Researcher: A tryptophan sits just ahead of the paired cysteines of our target, thioredoxin, and the binder is a nanobody directed at that region.

The target sequence: MAKVTLIHASWCTACPAARRFWKDLKSEYDFEYEEIDVETPEGQALIDKYGIVGVPTTIIDGEVAFTGLPKKADAISRIS

The starting nanobody: QVQLQESGGGLVEAGGSLRLSCLGSGLDFKRYLAGWFRQAPGKEREFVASIIIRGGLTNYADSVKGRFTISRDNAKNTVYLQMSSLKPEDTAVYYCAGQGEYSGVVWGQGTQVTVSS

Computed backbone of the complex, before any changes:
């Protein structure tokens, strides 16, 4: 079972769409899902750990999988 | 729309130094994440350095730690990569990256760095 972490921010114009995308996909597929705000200490630790330079960024199973809004087919491939 | 323009690349002898600049257009550059990546011929683009502008945290790829320093000048909307103790292995096109308004990450066009032995 894949673990999907979406890093987002309140000032991020594309982040609402990315959050909706993953929540919709969660209704169809079985994976662990969490959202982490970039401005929290937890979010800043992830940015430091993964060298993130933009949001939204999606981490799957400890690797940066997507920057920006994923294509559905690519997202399904990564969580399968 | 945020746009990024790199400058400062060129030819330098091994052991030498260069400073790359990344000029951002758009007011939001001051609030965002920024970083540098590089791509050598025939290789995948790799992470070099990042700066979390809020809080000022930096991170570096192991291959450049102690030799490269990322920094920012808020007044100029510019992020820098100071490179020293350069090696032929550092030869690559260097890309600035930063927070895009809509796409997550915005890339610059790249600047060539060539380190001769």
């Amino acid at each position: 079972m894949a673990k999907v972490t979406l890093i987002h921010a309140s000032w991020c114009t594309a982040c609402p769409a990315a959050r909706r995308f993953w929540k919709d996909l969660k209704s169809e597929y079985d994976f662990e899902y969490e959202e982490i705000d970039v401005e929290t200490p937890e979010g800043q630790a992830l940015i430091d750990k993964y060298g993130i330079v933009g949001v939204p960024t999606t981490i799957i199973d400890g690797e940066v999988a997507f920057t920006g809004l994923p294509k559905k087919a690519d997202a399904i491939s990564r969580i399968s | 729309q945020v746009q990024l323009q790199e400058s400062g690349g060129g030819l330098v002898e091994a052991g030498g130094s260069l400073r790359l600049s990344c000029l951002g257009s758009g007011l939001d550059f001051k609030r965002y994440l920024a970083g540098w990546f590089r791509q050598a011929p025939g290789k995948e683009r790799e992470f070099v350095a990042s700066i979390i502008i809020r809080g000022g945290l930096t991170n570096y790829a192991d291959s450049v730690k102690g030799r490269f320093t990322i920094s920012r000048d808020n007044a100029k909307n510019t992020v820098y990569l100071q490179m020293s103790s350069l090696k032929p292995e550092d030869t690559a096109v260097y890309y600035c990256a930063g927070q895009g308004e809509y796409s997550g990450v915005v890339w610059g066009q790249g600047t060539q760095v060539t380190v001769s032995s």

Modeller: Nothing here is measured: the structures and all effects on binding are computed predictions. Numbering runs sequentially along each chain, without an antibody scheme.

Researcher: What comes of glutamine in place of Tyr32 and methionine in place of Leu33, both in CDR1?

Modeller: Predicted binding is improved, making this the working design. Position 32 largely releases target Trp11, as does binder Gln99. Met33 trades target Ile52 for Trp11 and Val38 while keeping Ile47, Val53 and Gly54. Its flexible chain may suit this hydrophobic patch, though neither substitution is isolated.

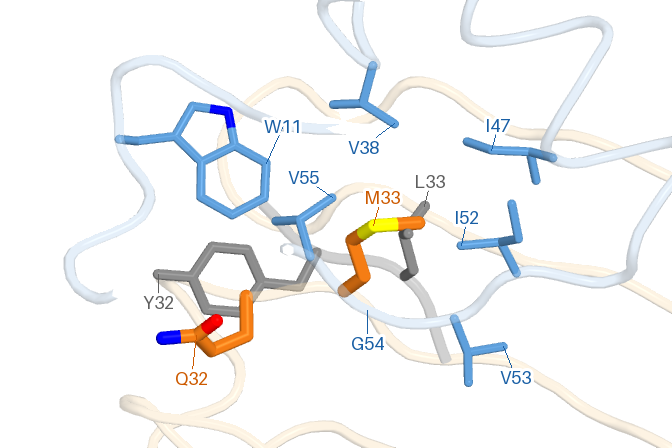
Glutamine in place of Tyr32 and methionine in place of Leu33, old side chains gray and new orange, with target Trp11, Val38 and Val53 in blue. Each close-up shows one of several predicted models, with close polar atoms joined by dashes; the text follows the consensus of the predictions, so the two can differ.

Researcher: And tryptophan in place of Leu57 in CDR2, with phenylalanine in place of Ser103 in CDR3?

Modeller: Predicted binding is essentially unchanged, so neither is kept. Trp57 holds target Gln44 but loses Glu39, and Phe103 finds no stable partner, so the larger rings add no packing.

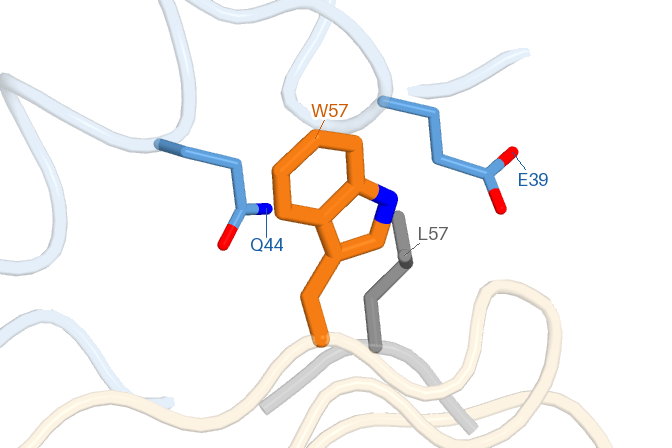
Tryptophan in place of Leu57, beside target Glu39 and Gln44.

Researcher: What about threonine in place of both Met33 and CDR3's Val105?

Modeller: That ranks worse, with no reliable pose. Both original residues lie against target Val53, and polar threonine may cover it poorly.

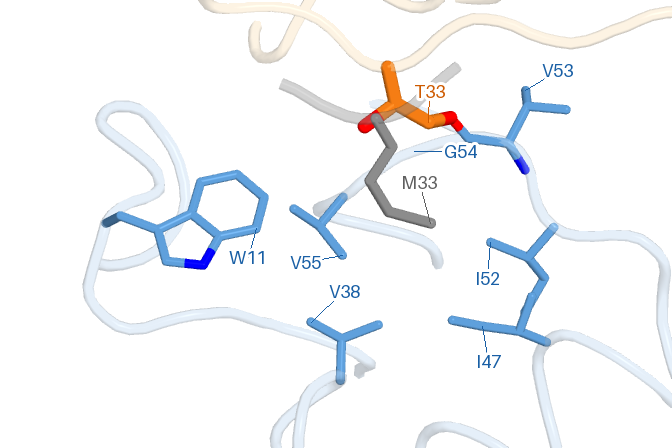
Threonine in place of Met33, near target Trp11, Ile47 and Val53.

Researcher: Arginine in place of Ile52 in CDR2, and aspartate in place of Ala97 in CDR3?

Modeller: The pair is computed to be strongly unfavorable, and its placement is uncertain. Binder Ile52 normally meets target Trp11 and Val38, and Ala97 meets target Val53. Charges are probably costly against such nonpolar partners.

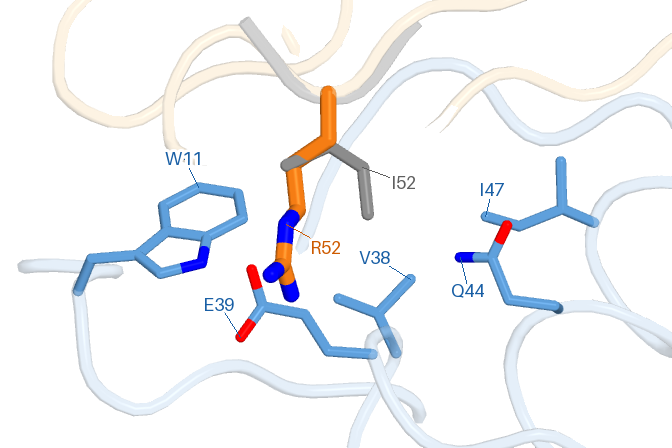
Arginine in place of binder Ile52, overlaid on the earlier pose near target Trp11 and Val38.

Researcher: How about methionine in place of Gly35 in CDR1, with isoleucine in place of Thr58 in CDR2?

Modeller: Predicted binding is greatly reduced. The original residues only graze target Val53 and Gln44, respectively. There may be little room for a side chain at 35, but no dependable pose confirms that.

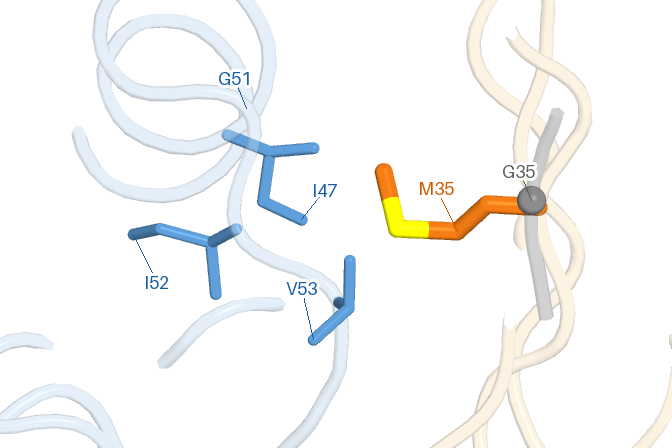
Methionine in place of Gly35, near target Ile47 and Val53.

Researcher: Asparagine in place of binder Ile52, and arginine in place of Thr58?

Modeller: This ranks far worse, leaving the geometry unresolved. Losing hydrophobic cover for target Trp11 and Val38 is a plausible cause, though Arg58 could contribute.

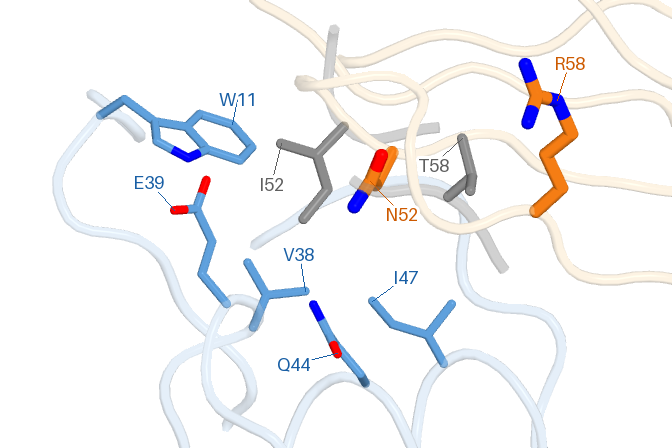
Asparagine in place of binder Ile52 and arginine in place of Thr58, near target Trp11, Val38 and Gln44.

Researcher: What does glutamine in place of Tyr102 do in CDR3?

Modeller: It ranks about level and is not adopted. Tyrosine only brushes target Thr13 and Ala14, and glutamine makes no lasting contact, so little seems at stake.

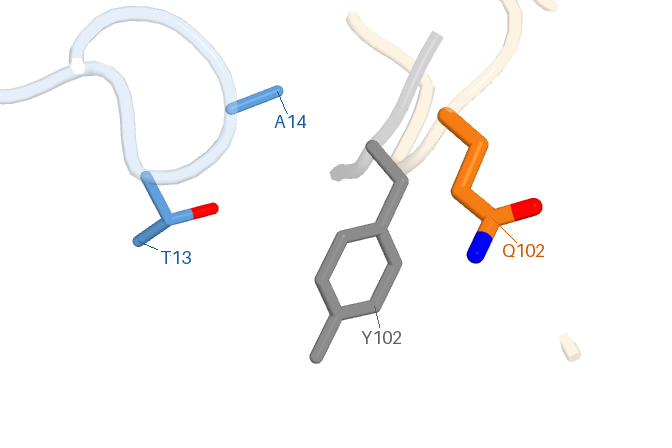
Glutamine in place of Tyr102, near target Thr13 and Ala14.

Researcher: And arginine in place of Gln99, in the same loop?

Modeller: It outperforms the working design in silico and is carried forward. Glutamine hydrogen-bonds to the backbone of target Val55. Arginine instead bonds to the Gly54 and Pro56 backbones and to Thr57, while lying against Val53, Gly54 and Thr67. Its reach and multiple donors probably suit this loop's carbonyls. Elsewhere, binder Phe47 shifts from target Gly51 to Ile47 and Asp48, and Met33 leaves target Trp11.

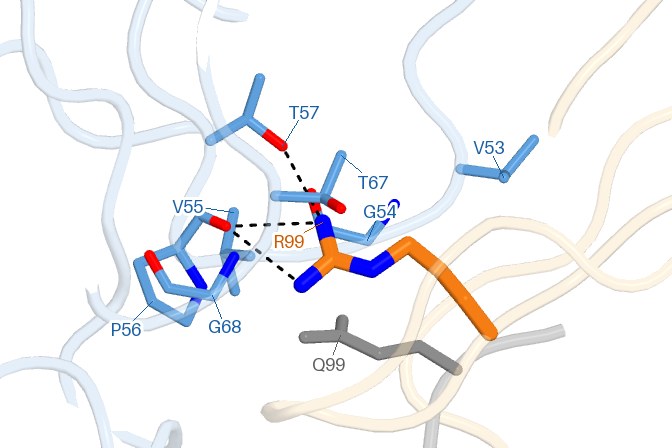
Arginine in place of Gln99, with target Gly54, Pro56, Thr57 and Thr67.

Researcher: Alanine in place of Leu57?

Modeller: Predicted binding is reduced. Leucine rests on target Glu39 and Gln44, whereas alanine scarcely reaches Gln44. Since tryptophan is tolerated while keeping only Gln44, enough bulk to cover that residue seems to matter.

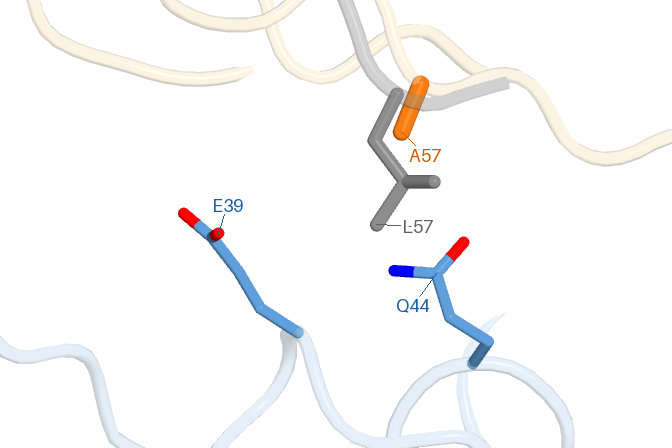
Alanine in place of Leu57, beside target Glu39 and Gln44.

Researcher: Isoleucine in place of Val105?

Modeller: That is computed to be unfavorable. Isoleucine keeps target Val53 and adds Thr67, but binder Arg99 loses its Val53 packing and swaps its Gly54 hydrogen bond for one to Val55. The extra carbon may crowd the arginine.

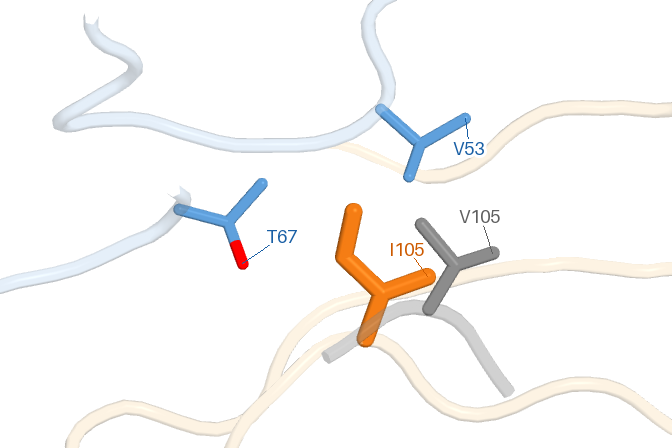
Isoleucine in place of Val105, with target Val53 and Thr67.

Researcher: What of proline in place of Gly35, plus valine in place of binder Ile52?

Modeller: The design underperforms badly in silico, with no trustworthy pose. Proline could distort the backbone, and valine may fall short of target Trp11 and Glu39, isoleucine's current partners.

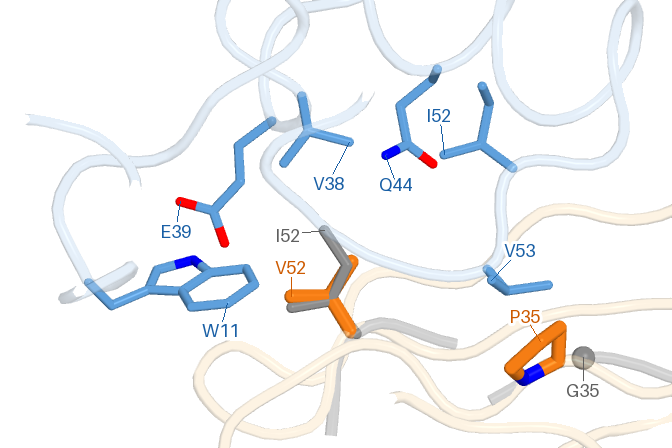
Proline in place of Gly35 and valine in place of binder Ile52, near target Trp11, Glu39 and Val53.

Researcher: Aspartate in place of Met33?

Modeller: Predicted binding is sharply reduced, and the new contacts cannot be assigned. Methionine covers target Val38, Ile47, Val53 and Gly54, where a short carboxylate would probably shed water without finding a compensating partner.

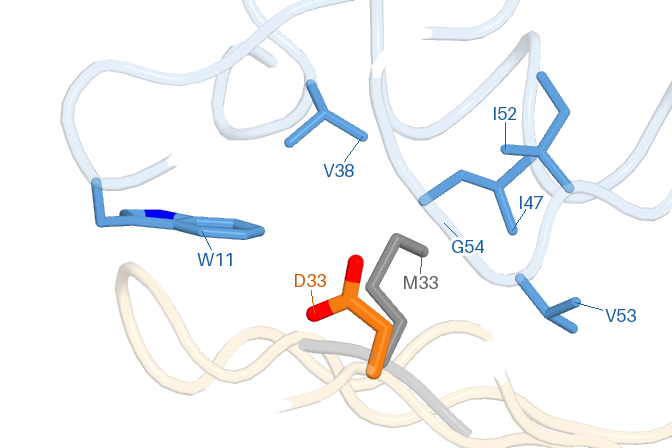
Aspartate in place of Met33, overlaid on the earlier pose near target Val38, Ile47 and Val53.

Researcher: Valine in place of both Gln32 and CDR2's Ser50?

Modeller: This ranks far worse, and its pose is doubtful. In the working design, Gln32 now lies against target Trp11 and hydrogen-bonds to the Val55 backbone, while binder Ser50 skims target Ile47. Valine's side chain cannot hydrogen-bond, and its branching might crowd either site.

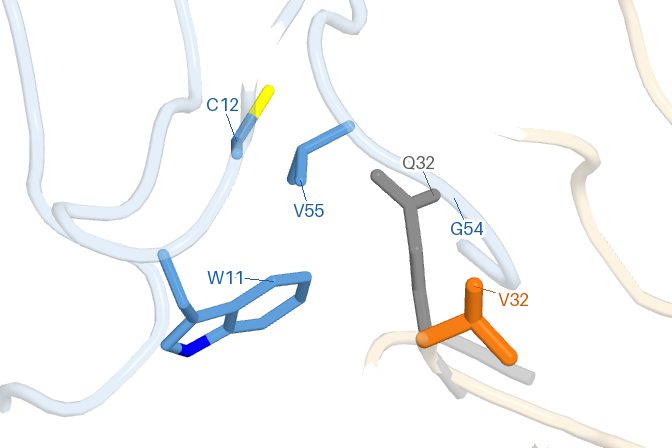
Valine in place of Gln32, near target Trp11 and Val55.

Researcher: Leucine in place of Gln32, with glutamine in place of Met33?

Modeller: Together they are computed to be strongly unfavorable. Leu32 loses target Trp11 and Val55. Gln33 takes up a bond to the Val55 backbone but abandons Val38, Ile47 and Val53, suggesting that a relocated hydrogen bond cannot replace hydrophobic packing.

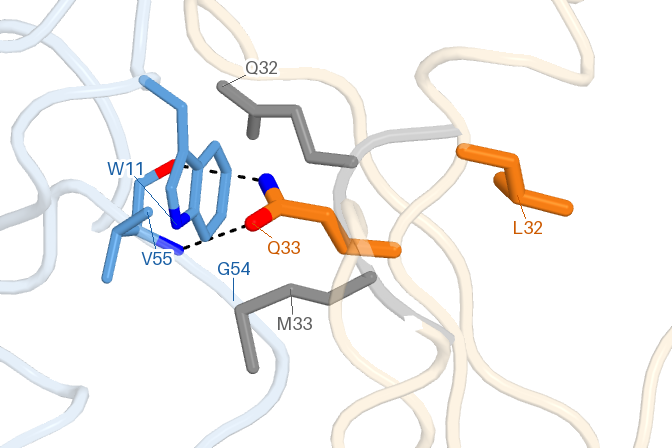
Leucine in place of Gln32 and glutamine in place of Met33, with the old binder overlaid on the new pose near target Trp11, Gly54 and Val55.

Researcher: Valine in place of Asn59 in CDR2, with serine in place of Gly98 in CDR3?

Modeller: Predicted binding is improved, and both join the working design. Position 59 exchanges a hydrogen bond to target Gln44's backbone for packing against Gln44 and Ile47, and Met33 regains target Trp11. Ser98, like glycine, hardly meets target Val53. The added packing may help, but serine could also steady the loop.

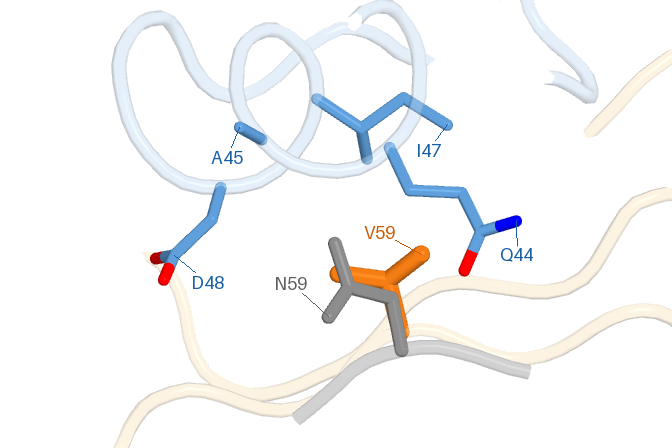
Valine in place of Asn59, beside target Gln44, Ile47 and Asp48.

Researcher: Phenylalanine in place of Met33, and glutamine in place of Arg99?

Modeller: That underperforms in silico. Phe33 keeps most of methionine's partners but trades target Ile47 for Val55. Gln99 retains bonds to target Pro56 and Thr57, loses the one to Gly54, and gains a backbone bond with Val53. These modest changes do not single out a cause.

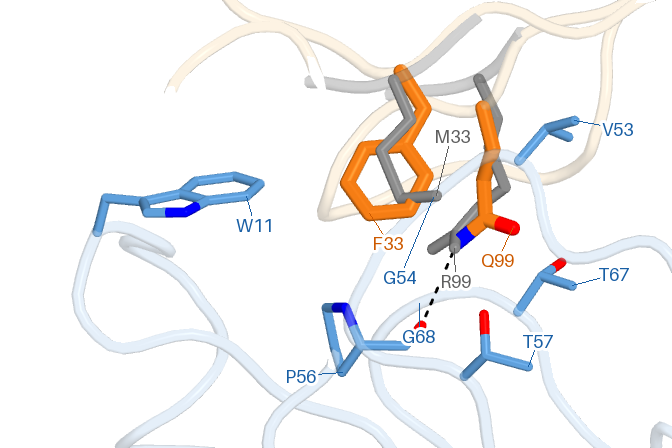
Phenylalanine in place of Met33 and glutamine in place of Arg99, with target Trp11, Val53 and Pro56.

Researcher: Glycine in place of Ser98, and arginine in place of Glu101, both in CDR3?

Modeller: Predicted binding is greatly reduced, and no convincing pose emerges. Glu101 sits against target Cys12 and hydrogen-bonds to the backbones of Thr13 and Ala14. Such amides at the start of a helix favor a carboxylate, so arginine is probably mismatched, although losing Ser98 may matter too.

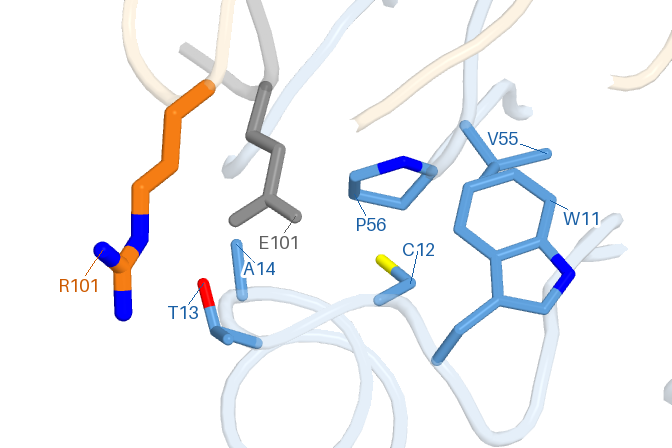
Arginine in place of Glu101, overlaid on the earlier pose near target Cys12, Thr13 and Ala14.

Researcher: Isoleucine in place of Ser50, with leucine in place of Arg99?

Modeller: It ranks far worse. Ile50 gains packing against target Ile47 and Val53, but Leu99 forfeits the hydrogen bonds to target Gly54, Pro56 and Thr57, and Glu101 loosens from target Cys12 and Thr13. Extra nonpolar contact apparently does not repay those losses.

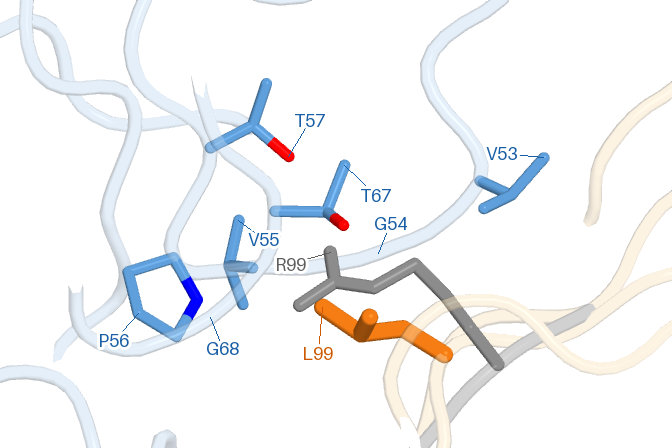
Leucine in place of Arg99, with target Gly54, Pro56 and Thr57.

Researcher: And leucine in place of Arg31, in CDR1?

Modeller: This is computed to be favorable and is kept. Arginine only grazes target Trp11 and Thr13, leucine has no consistent partner, and Met33 loses target Val38, so the contacts do not explain the gain.

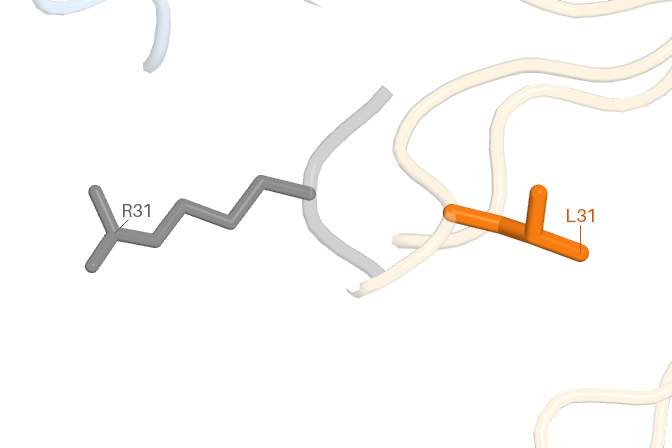
Leucine in place of Arg31, with the old binder overlaid on the new pose.

Researcher: Which design ranks best overall?

Modeller: The one carrying Leu31, Gln32, Met33, Val59, Ser98 and Arg99. It ranks far better than the start, and its interface is confidently predicted.

Its sequence: QVQLQESGGGLVEAGGSLRLSCLGSGLDFKLQMAGWFRQAPGKEREFVASIIIRGGLTVYADSVKGRFTISRDNAKNTVYLQMSSLKPEDTAVYYCASRGEYSGVVWGQGTQVTVSS

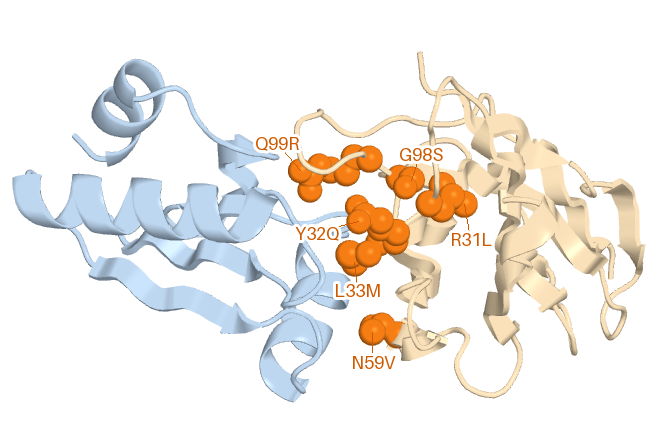
The whole final complex, target pale blue and binder pale orange, with side chains that differ from the start as orange spheres.

Researcher: So what does this target want from a binder?

Modeller: The predictions favor hydrophobic cover for target Trp11, Ile47 and Val53. The binder supplies it through flexible Met33, supported by Ile52, Val59, Ala97, Val105 and framework Phe37 and Phe47. Gln32 also rests on target Trp11, and position 57 appears to need enough bulk to cover target Gln44.

They also favor polar groups matched to the target's backbone: arginine at 99 for the Gly54 and Pro56 carbonyls, and probably glutamate at 101 for the Thr13 and Ala14 amides.

Single substitutions argue against aspartate at 33, alanine at 57 and isoleucine at 105. Paired ones suggest, less certainly, keeping binder Gly35 and Ser50 small, keeping charge off the hydrophobic patch, and avoiding a nonpolar side chain at 99 or a positive one at 101.